User: How does a small protein grip a helical surface where greasy and aromatic side chains lie beside positive charges? My target is a CBS domain-containing protein from Alphaproteobacteria.

Target: MDLLVATDPLILRPDTPIRRGAAQLADTGTAAAPITDDSGILLGVLTQKDCFRPVLLASYYGEWNGCVGDFMSTNPVTLDLGTDLVSAAEAFLEHPYRSFPVVEKDRLIGILHRESVFRALIQAG

Starting minibinder: QSEKERLVERLRALAPLSDEIARMMEELMSEEELRELVAELERLYRERQRAERRARRRSARRRSQ

Predicted starting complex, target first:
């Protein structure tokens, strides 16, 4: 599975202003970005859906407030680096997500995309 | 009118949203997620109204003394 993991995704920090984080998702076309601390420990994910709440609040108050850490999802479903291809495919069947963070001892290794798993399954047959 | 359309209309009554943002929220968010946002904004609105009423009562009492 480690050959399927994308290792250069957009990665955000919890103290990034939320307006900037949302702009980065939009500018890069990223549906979900992992958030890490200084040590590379995965803290959460920020999705485009997560950004609608701070957009709404900014409209209500007339100004943007807060950081990525205030709006991120803090219990993302993750895969361990050692997860096999079939188990990864099962995770995609159980969840509505198009990608998962891949971790090793809570450290972010990269992102596994659904289409990469699908291609690998077809090629194995 | 769908429930999602009704919920987004409630949000727009409380906060200015572009037509594009409103359509994206309707398309991408579940009814439950939209209800949670409506509840949050309505709570904020009610708290502001209560604070304003308290301030008016304090001003009226000072004038009557």
């Amino acid at each position: 599975m480690d050959l399927l993991v994308a290792t250069d995704p957009l990665i955000l920090r919890p103290d990034t202003p939320i307006r900037r984080g949302a702009a980065q998702l939009a500018d890069t076309g990223t549906a979900a970005a992992p958030i890490t601390d200084d040590s590379g420990i995965l803290l959460g994910v920020l999705t485009q859906k997560d950004c609608f709440r701070p957009v709404l609040l900014a409209s209500y108050y007339g100004e943007w407030n807060g950081c990525v850490g205030d709006f991120m999802s803090t219990n993302p479903v993750t895969l361990d680096l050692g997860t096999d291809l079939v188990s990864a495919a099962e995770a995609f069947l159980e969840h509505p997500y198009r990608s998962f963070p891949v971790v090793e001892k809570d450290r972010l290794i990269g992102i596994l995309h659904r289409e990469s798993v699908f291609r690998a399954l077809i090629q194995a047959g | 009118q769908s429930e999602k359309e009704r919920l987004v209309e409630r949000l727009r009554a409380l906060a200015p949203l572009s037509d594009e943002i409103a359509r994206m929220m309707e398309e991408l968010m579940s009814e439950e997620e939209l209800r949670e946002l409506v509840a949050e904004l309505e709570r904020l609105y009610r708290e502001r109204q209560r604070a304003e009423r308290r301030a008016r009562r304090r001003s009226a009492r000072r004038r009557s003394q």

Expert: It has to cover the target's F52, L56 and Y60 while accommodating the charged K49 and R53. The starting binder uses three helices and their connecting loops. All structures and effects on binding here come from computational prediction, not laboratory measurement. Each mutant is compared with the reference, the best design so far, and every substitution is in the binder.

User: What does E33D/L37M do in helix 3?

Expert: The predicted effect is negative. D33, though shorter, keeps the salt bridge to target K49. Residue 37 still touches target L56 but trades R53 for F52. Either change could be responsible.

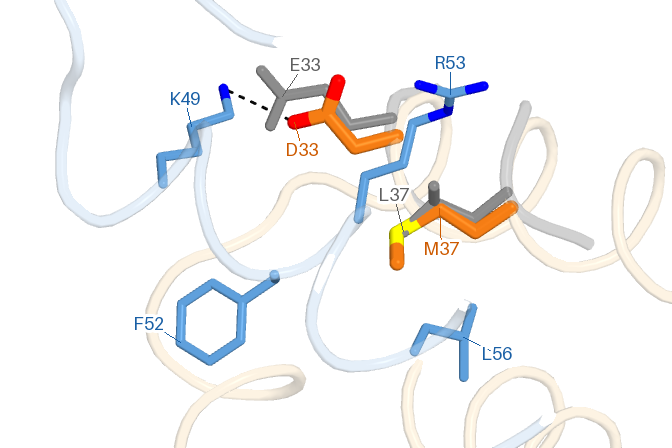
E33D/L37M near target K49, F52, R53 and L56, with old side chains gray, new ones orange and target residues blue. The close-ups each come from a single predicted structure, whose polar contacts are dashed; the text goes by what most predictions agree on, which may be fewer bonds.

User: And L37H/L41M, in the same helix?

Expert: It is predicted to be tolerated, with no gain, so the reference stays. H37 keeps leucine's contacts with target R53 and L56, and flexible M41 reaches Y60 as well as L56. Binder M25 gains target L56, while binder A15 loses Y60.

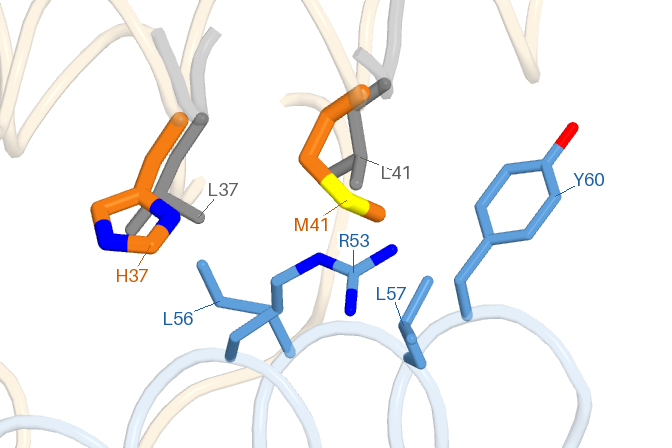
L37H/L41M beside target R53, L56, L57 and Y60.

User: What about E3V/R63L/S64H, near the chain ends?

Expert: Predicted affinity rises, and this becomes the reference. None of these positions has a lasting target contact before or after, so the contacts do not explain the gain.

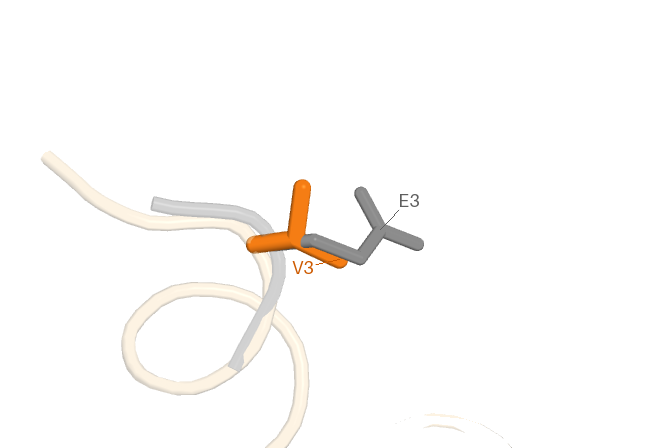
E3V, with no target residue close enough to draw.

User: L17G/L37M?

Expert: The calculation strongly disfavors it and finds no reliable binding arrangement. Both leucines touched target L56, one from the first loop and one from helix 3. Glycine removes a side chain and may also loosen that loop.

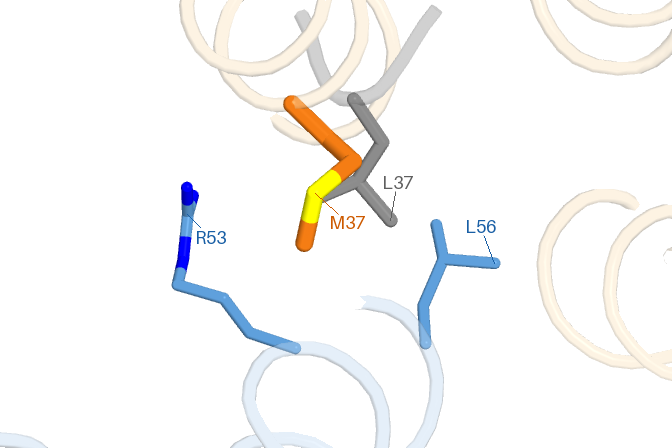
L37M near target R53 and L56.

User: How does E40D/L44I/Y45I fare in helix 3?

Expert: It is predicted to be damaging. D40 retains the salt bridge to target R53. Both isoleucines touch target Y60, and I44 still meets Y61, but the backbone hydrogen bonds that L44 and Y45 made with Y60 in the reference disappear, which may contribute.

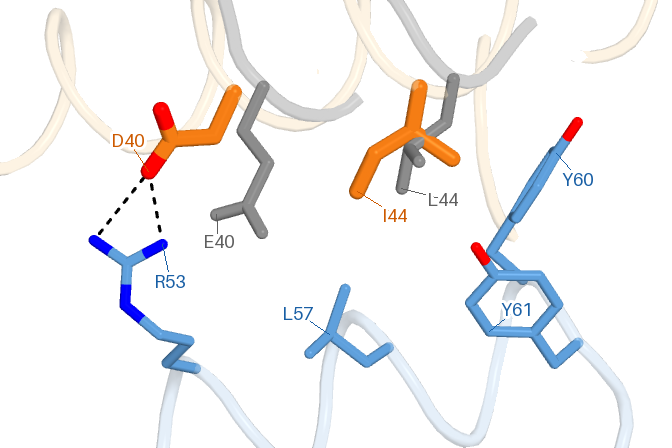
E40D and L44I beside target R53, L57, Y60 and Y61.

User: A15V/L17V/L37I?

Expert: Predicted affinity falls sharply, and the binder's placement becomes uncertain. In the first loop, A15 lay against target S59 and Y60, while L17 shared L56 with L37. All three replacements branch close to the backbone, a shape that may fit poorly here.

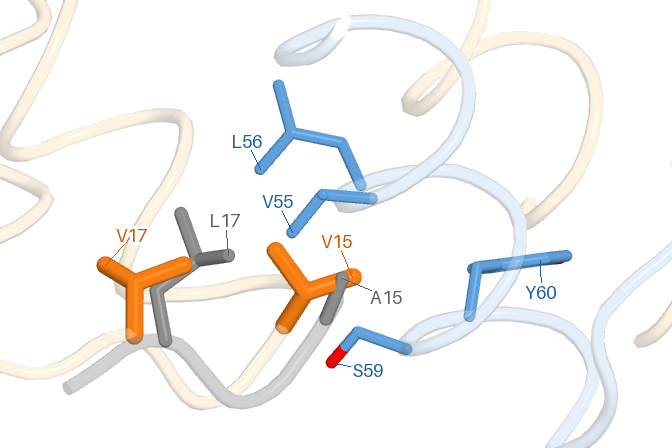
A15V and L17V near target V55, L56, S59 and Y60.

User: P16V/L28V, in the first loop and helix 2?

Expert: The predicted effect is strongly negative. V16 keeps the backbone hydrogen bond to target S59 but lacks proline's snug contact with it, and binder L41 loses Y60. V28 keeps target F52 and adds K49. Proline's rigid ring may have been shaping the loop.

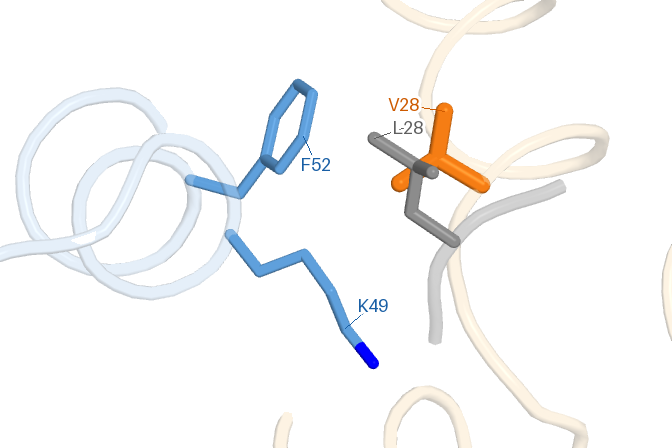
L28V beside target K49 and F52.

User: L28Q/Y45H, in helices 2 and 3?

Expert: This pair is predicted to be advantageous and joins the reference. Q28 still rests against target F52. Where Y45 made a backbone hydrogen bond with target Y60, H45 both hydrogen-bonds to it and nestles against it. Binder L14 gains Y60 as L44 eases away. Histidine's polar ring plausibly suits tyrosine, but neither substitution appears alone.

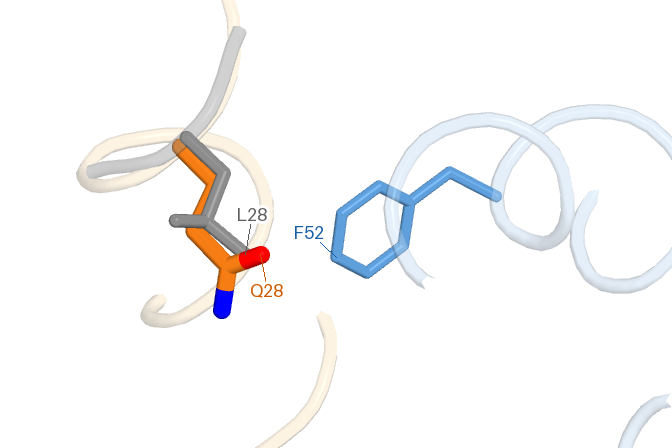
L28Q beside target F52.

User: L17I/M29L/R54A?

Expert: Predicted affinity is essentially unchanged, and the reference stands. I17 only grazes target L56 and S59, while L29, in the second loop, preserves methionine's contacts with K49 and F52. Position 54 in helix 3 stays off the interface.

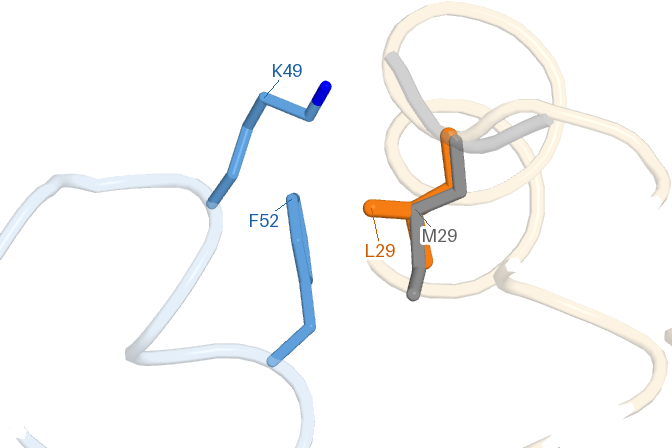
M29L near target K49 and F52.

User: L11I/E40I/L44M?

Expert: It is predicted to be highly damaging, with no dependable complex. L11 in helix 1 touched target L56, and L44 only brushed L57, Y60 and Y61. Isoleucine cannot replace E40's salt bridge to target R53, one likely cost.

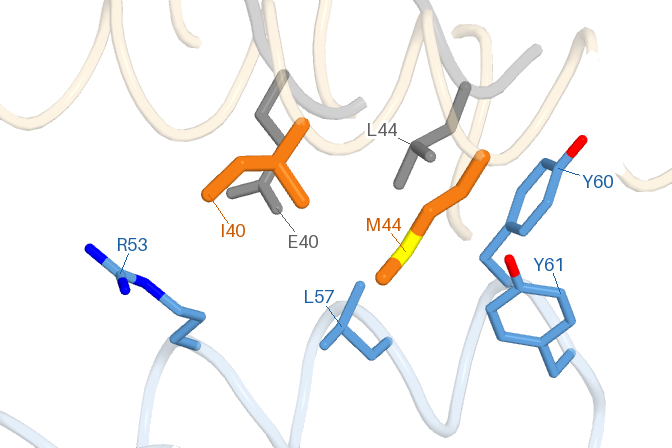
E40I and L44M beside target R53, L57, Y60 and Y61.

User: P16I/I21E/L44F?

Expert: The calculation heavily disfavors it and cannot settle on a pose. The proline against target S59 goes, a charge replaces a helix 2 residue that skimmed target V55, and a bulky ring enters near Y60. Any of these could disturb the fit.

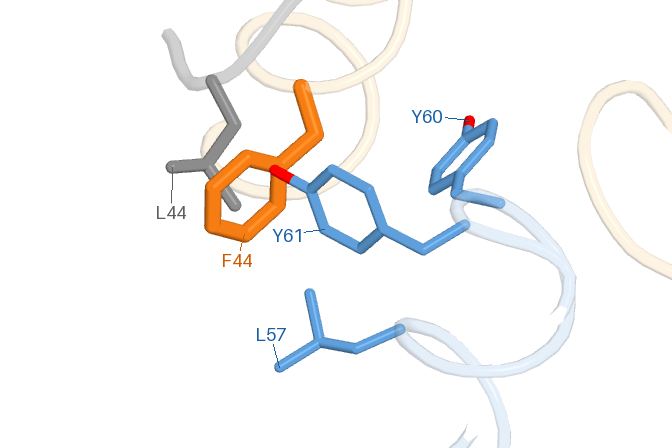
L44F near target L57, Y60 and Y61.

User: M25D/M29Y, in helix 2 and the following loop?

Expert: Predicted affinity drops steeply, and no trustworthy pose emerges. Both methionines covered target F52, with M29 also meeting K49. Aspartate is costly to bury against an aromatic ring, and tyrosine may be too bulky.

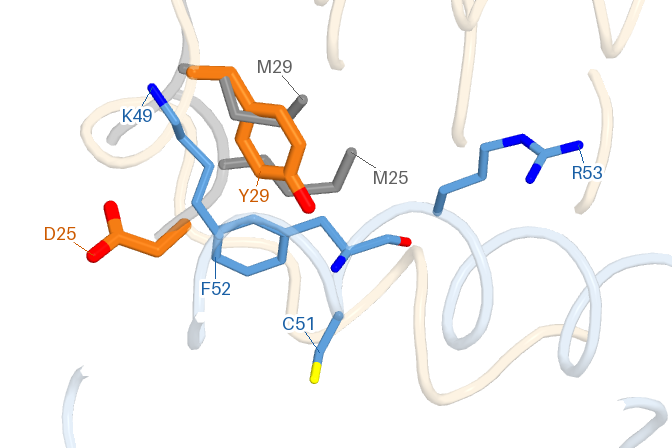
M25D/M29Y overlaid on the reference pose, with target K49, C51, F52 and R53.

User: A15L/L37I/L41V?

Expert: The predicted effect is severely negative, leaving the docking unresolved. Leucine may crowd the space A15 occupied by target S59 and Y60. The other substitutions reshape the cover over target L56, and valine may fall short of Y60.

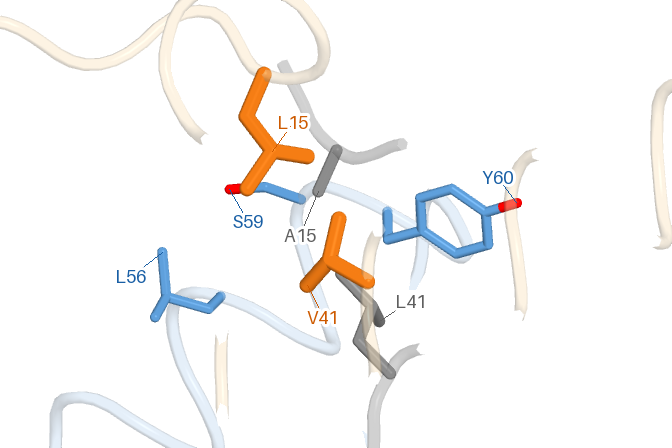
A15L and L41V beside target L56, S59 and Y60.

User: P16M/E33L/L41V?

Expert: This is strongly disfavored by the calculation, which yields no convincing complex. It removes the proline by target S59, the acid paired with K49 and part of the side chain spanning L56 and Y60. Their separate costs are unknown.

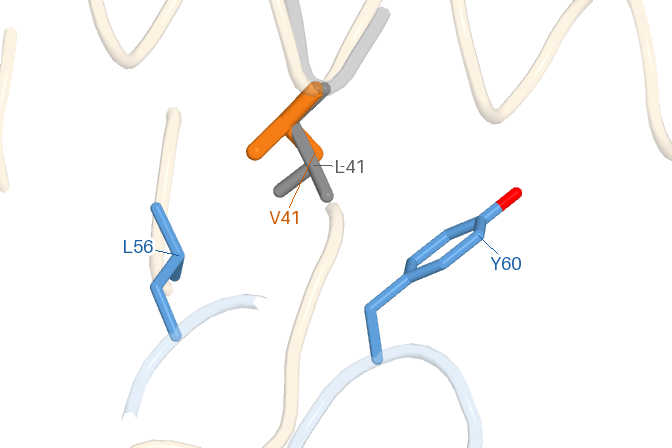
L41V near target L56 and Y60.

User: M29L/R62A?

Expert: The predicted effect is neutral, so it is not carried forward. L29 again touches target K49 and F52, and position 62, near the end of helix 3, engages nothing steadily. Binder P16 loses its backbone hydrogen bond to target S59, suggesting that bond is dispensable.

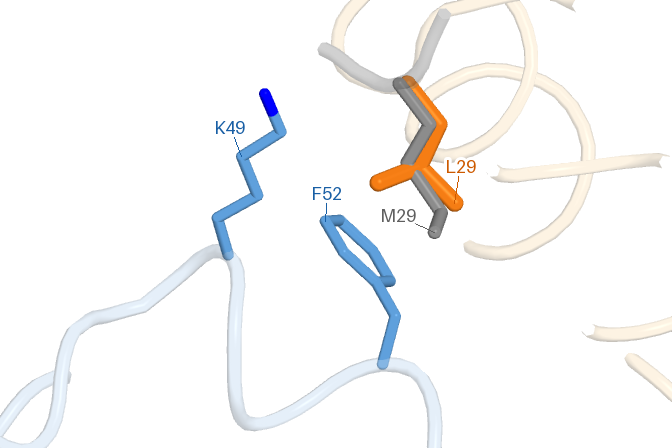
M29L beside target K49 and F52.

User: P16L/L17I/R48M?

Expert: Predicted affinity falls a long way. I17 keeps target L56, and M48 in helix 3 keeps Y60. L16 retains the backbone hydrogen bond to target S59 but loses the close fit, and binder L14 leaves Y60. Since L17I was tolerated in another combination, suspicion falls more on losing the proline or arginine.

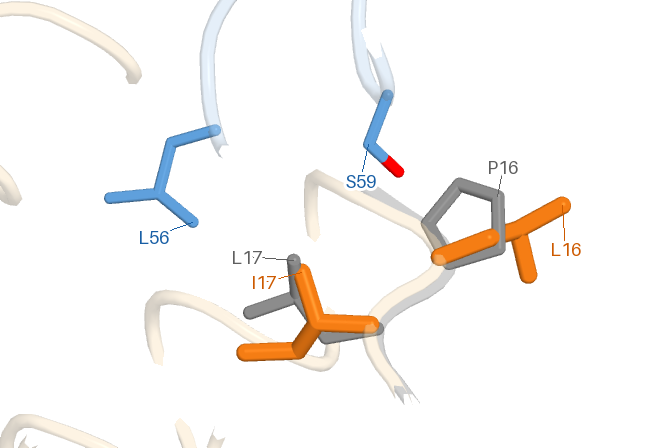
P16L and L17I near target L56 and S59.

User: M24Q/E33F, in helices 2 and 3?

Expert: It is predicted to be very damaging. Q24 still meets target F52, but F33 makes no lasting contact, so the K49 salt bridge vanishes. Binder M29 also loses K49, and P16 loses its hydrogen bond to S59. New interactions of binder I21 with F52 and H45 with Y60 apparently do not compensate.

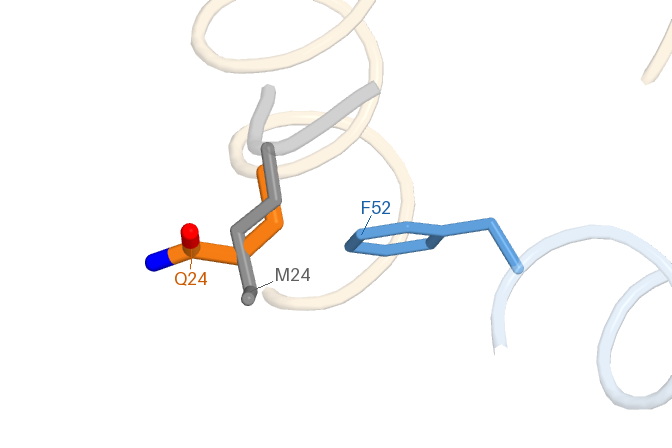
M24Q beside target F52.

User: L37Q/L41M/L44P, all in helix 3?

Expert: The calculation disfavors it by a wide margin, with no credible placement. L37 and L41 covered target L56, though a polar residue at 37 was tolerated earlier alongside M41. That points toward P44, since proline tends to break helices, but glutamine may contribute.

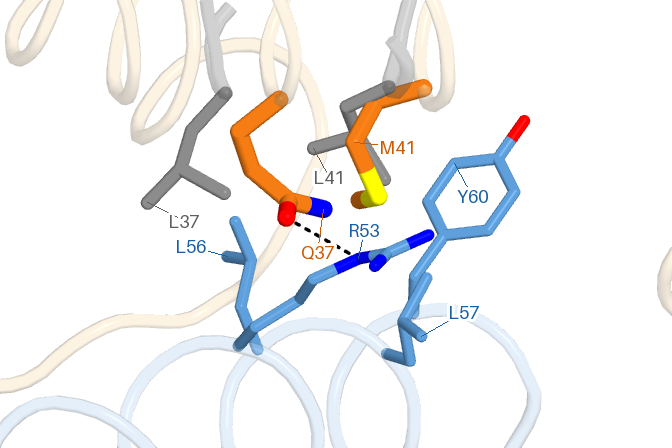
L37Q and L41M near target R53, L56, L57 and Y60.

User: Which design comes out best?

Expert: The one carrying E3V/L28Q/Y45H/R63L/S64H, which is predicted to bind far better than the start and has a confidently modelled interface.

Final sequence: QSVKERLVERLRALAPLSDEIARMMEEQMSEEELRELVAELERLHRERQRAERRARRRSARRLHQ

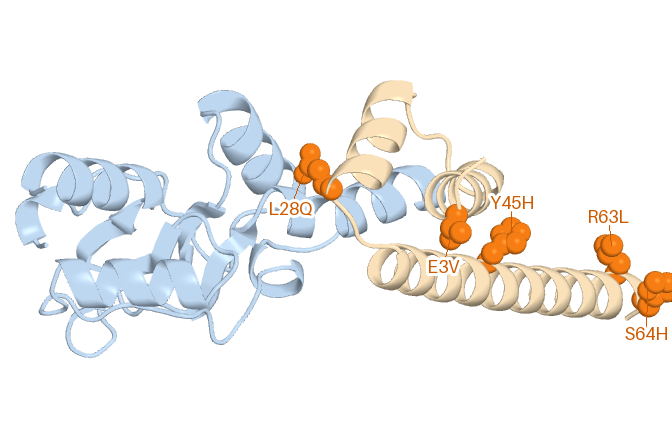
The final complex, with the target pale blue, the binder pale orange and side chains that differ from the start as orange spheres.

User: So what does this target want from a binder?

Expert: The predictions favor nonpolar cover with acidic partners beside it. Binder L11, L17, L37 and L41 surround target L56, while M24, M25, Q28 and M29 cover F52. Binder E33 and E40 pair with target K49 and R53. Small A15 and rigid P16 fit against target S59, and L14, A15, L41, H45 and R48 surround Y60, with histidine supplying a hydrogen bond.

There is some latitude, since leucine at 29, isoleucine at 17 and the H37/M41 pair each appear in tolerated mutants. The calculations argue against replacing P16, shortening or removing either glutamate, enlarging A15, shrinking residue 17 or 41, putting charge at 21 or 25, and placing proline within helix 3. Because the substitutions came in groups, these remain inferences about individual positions.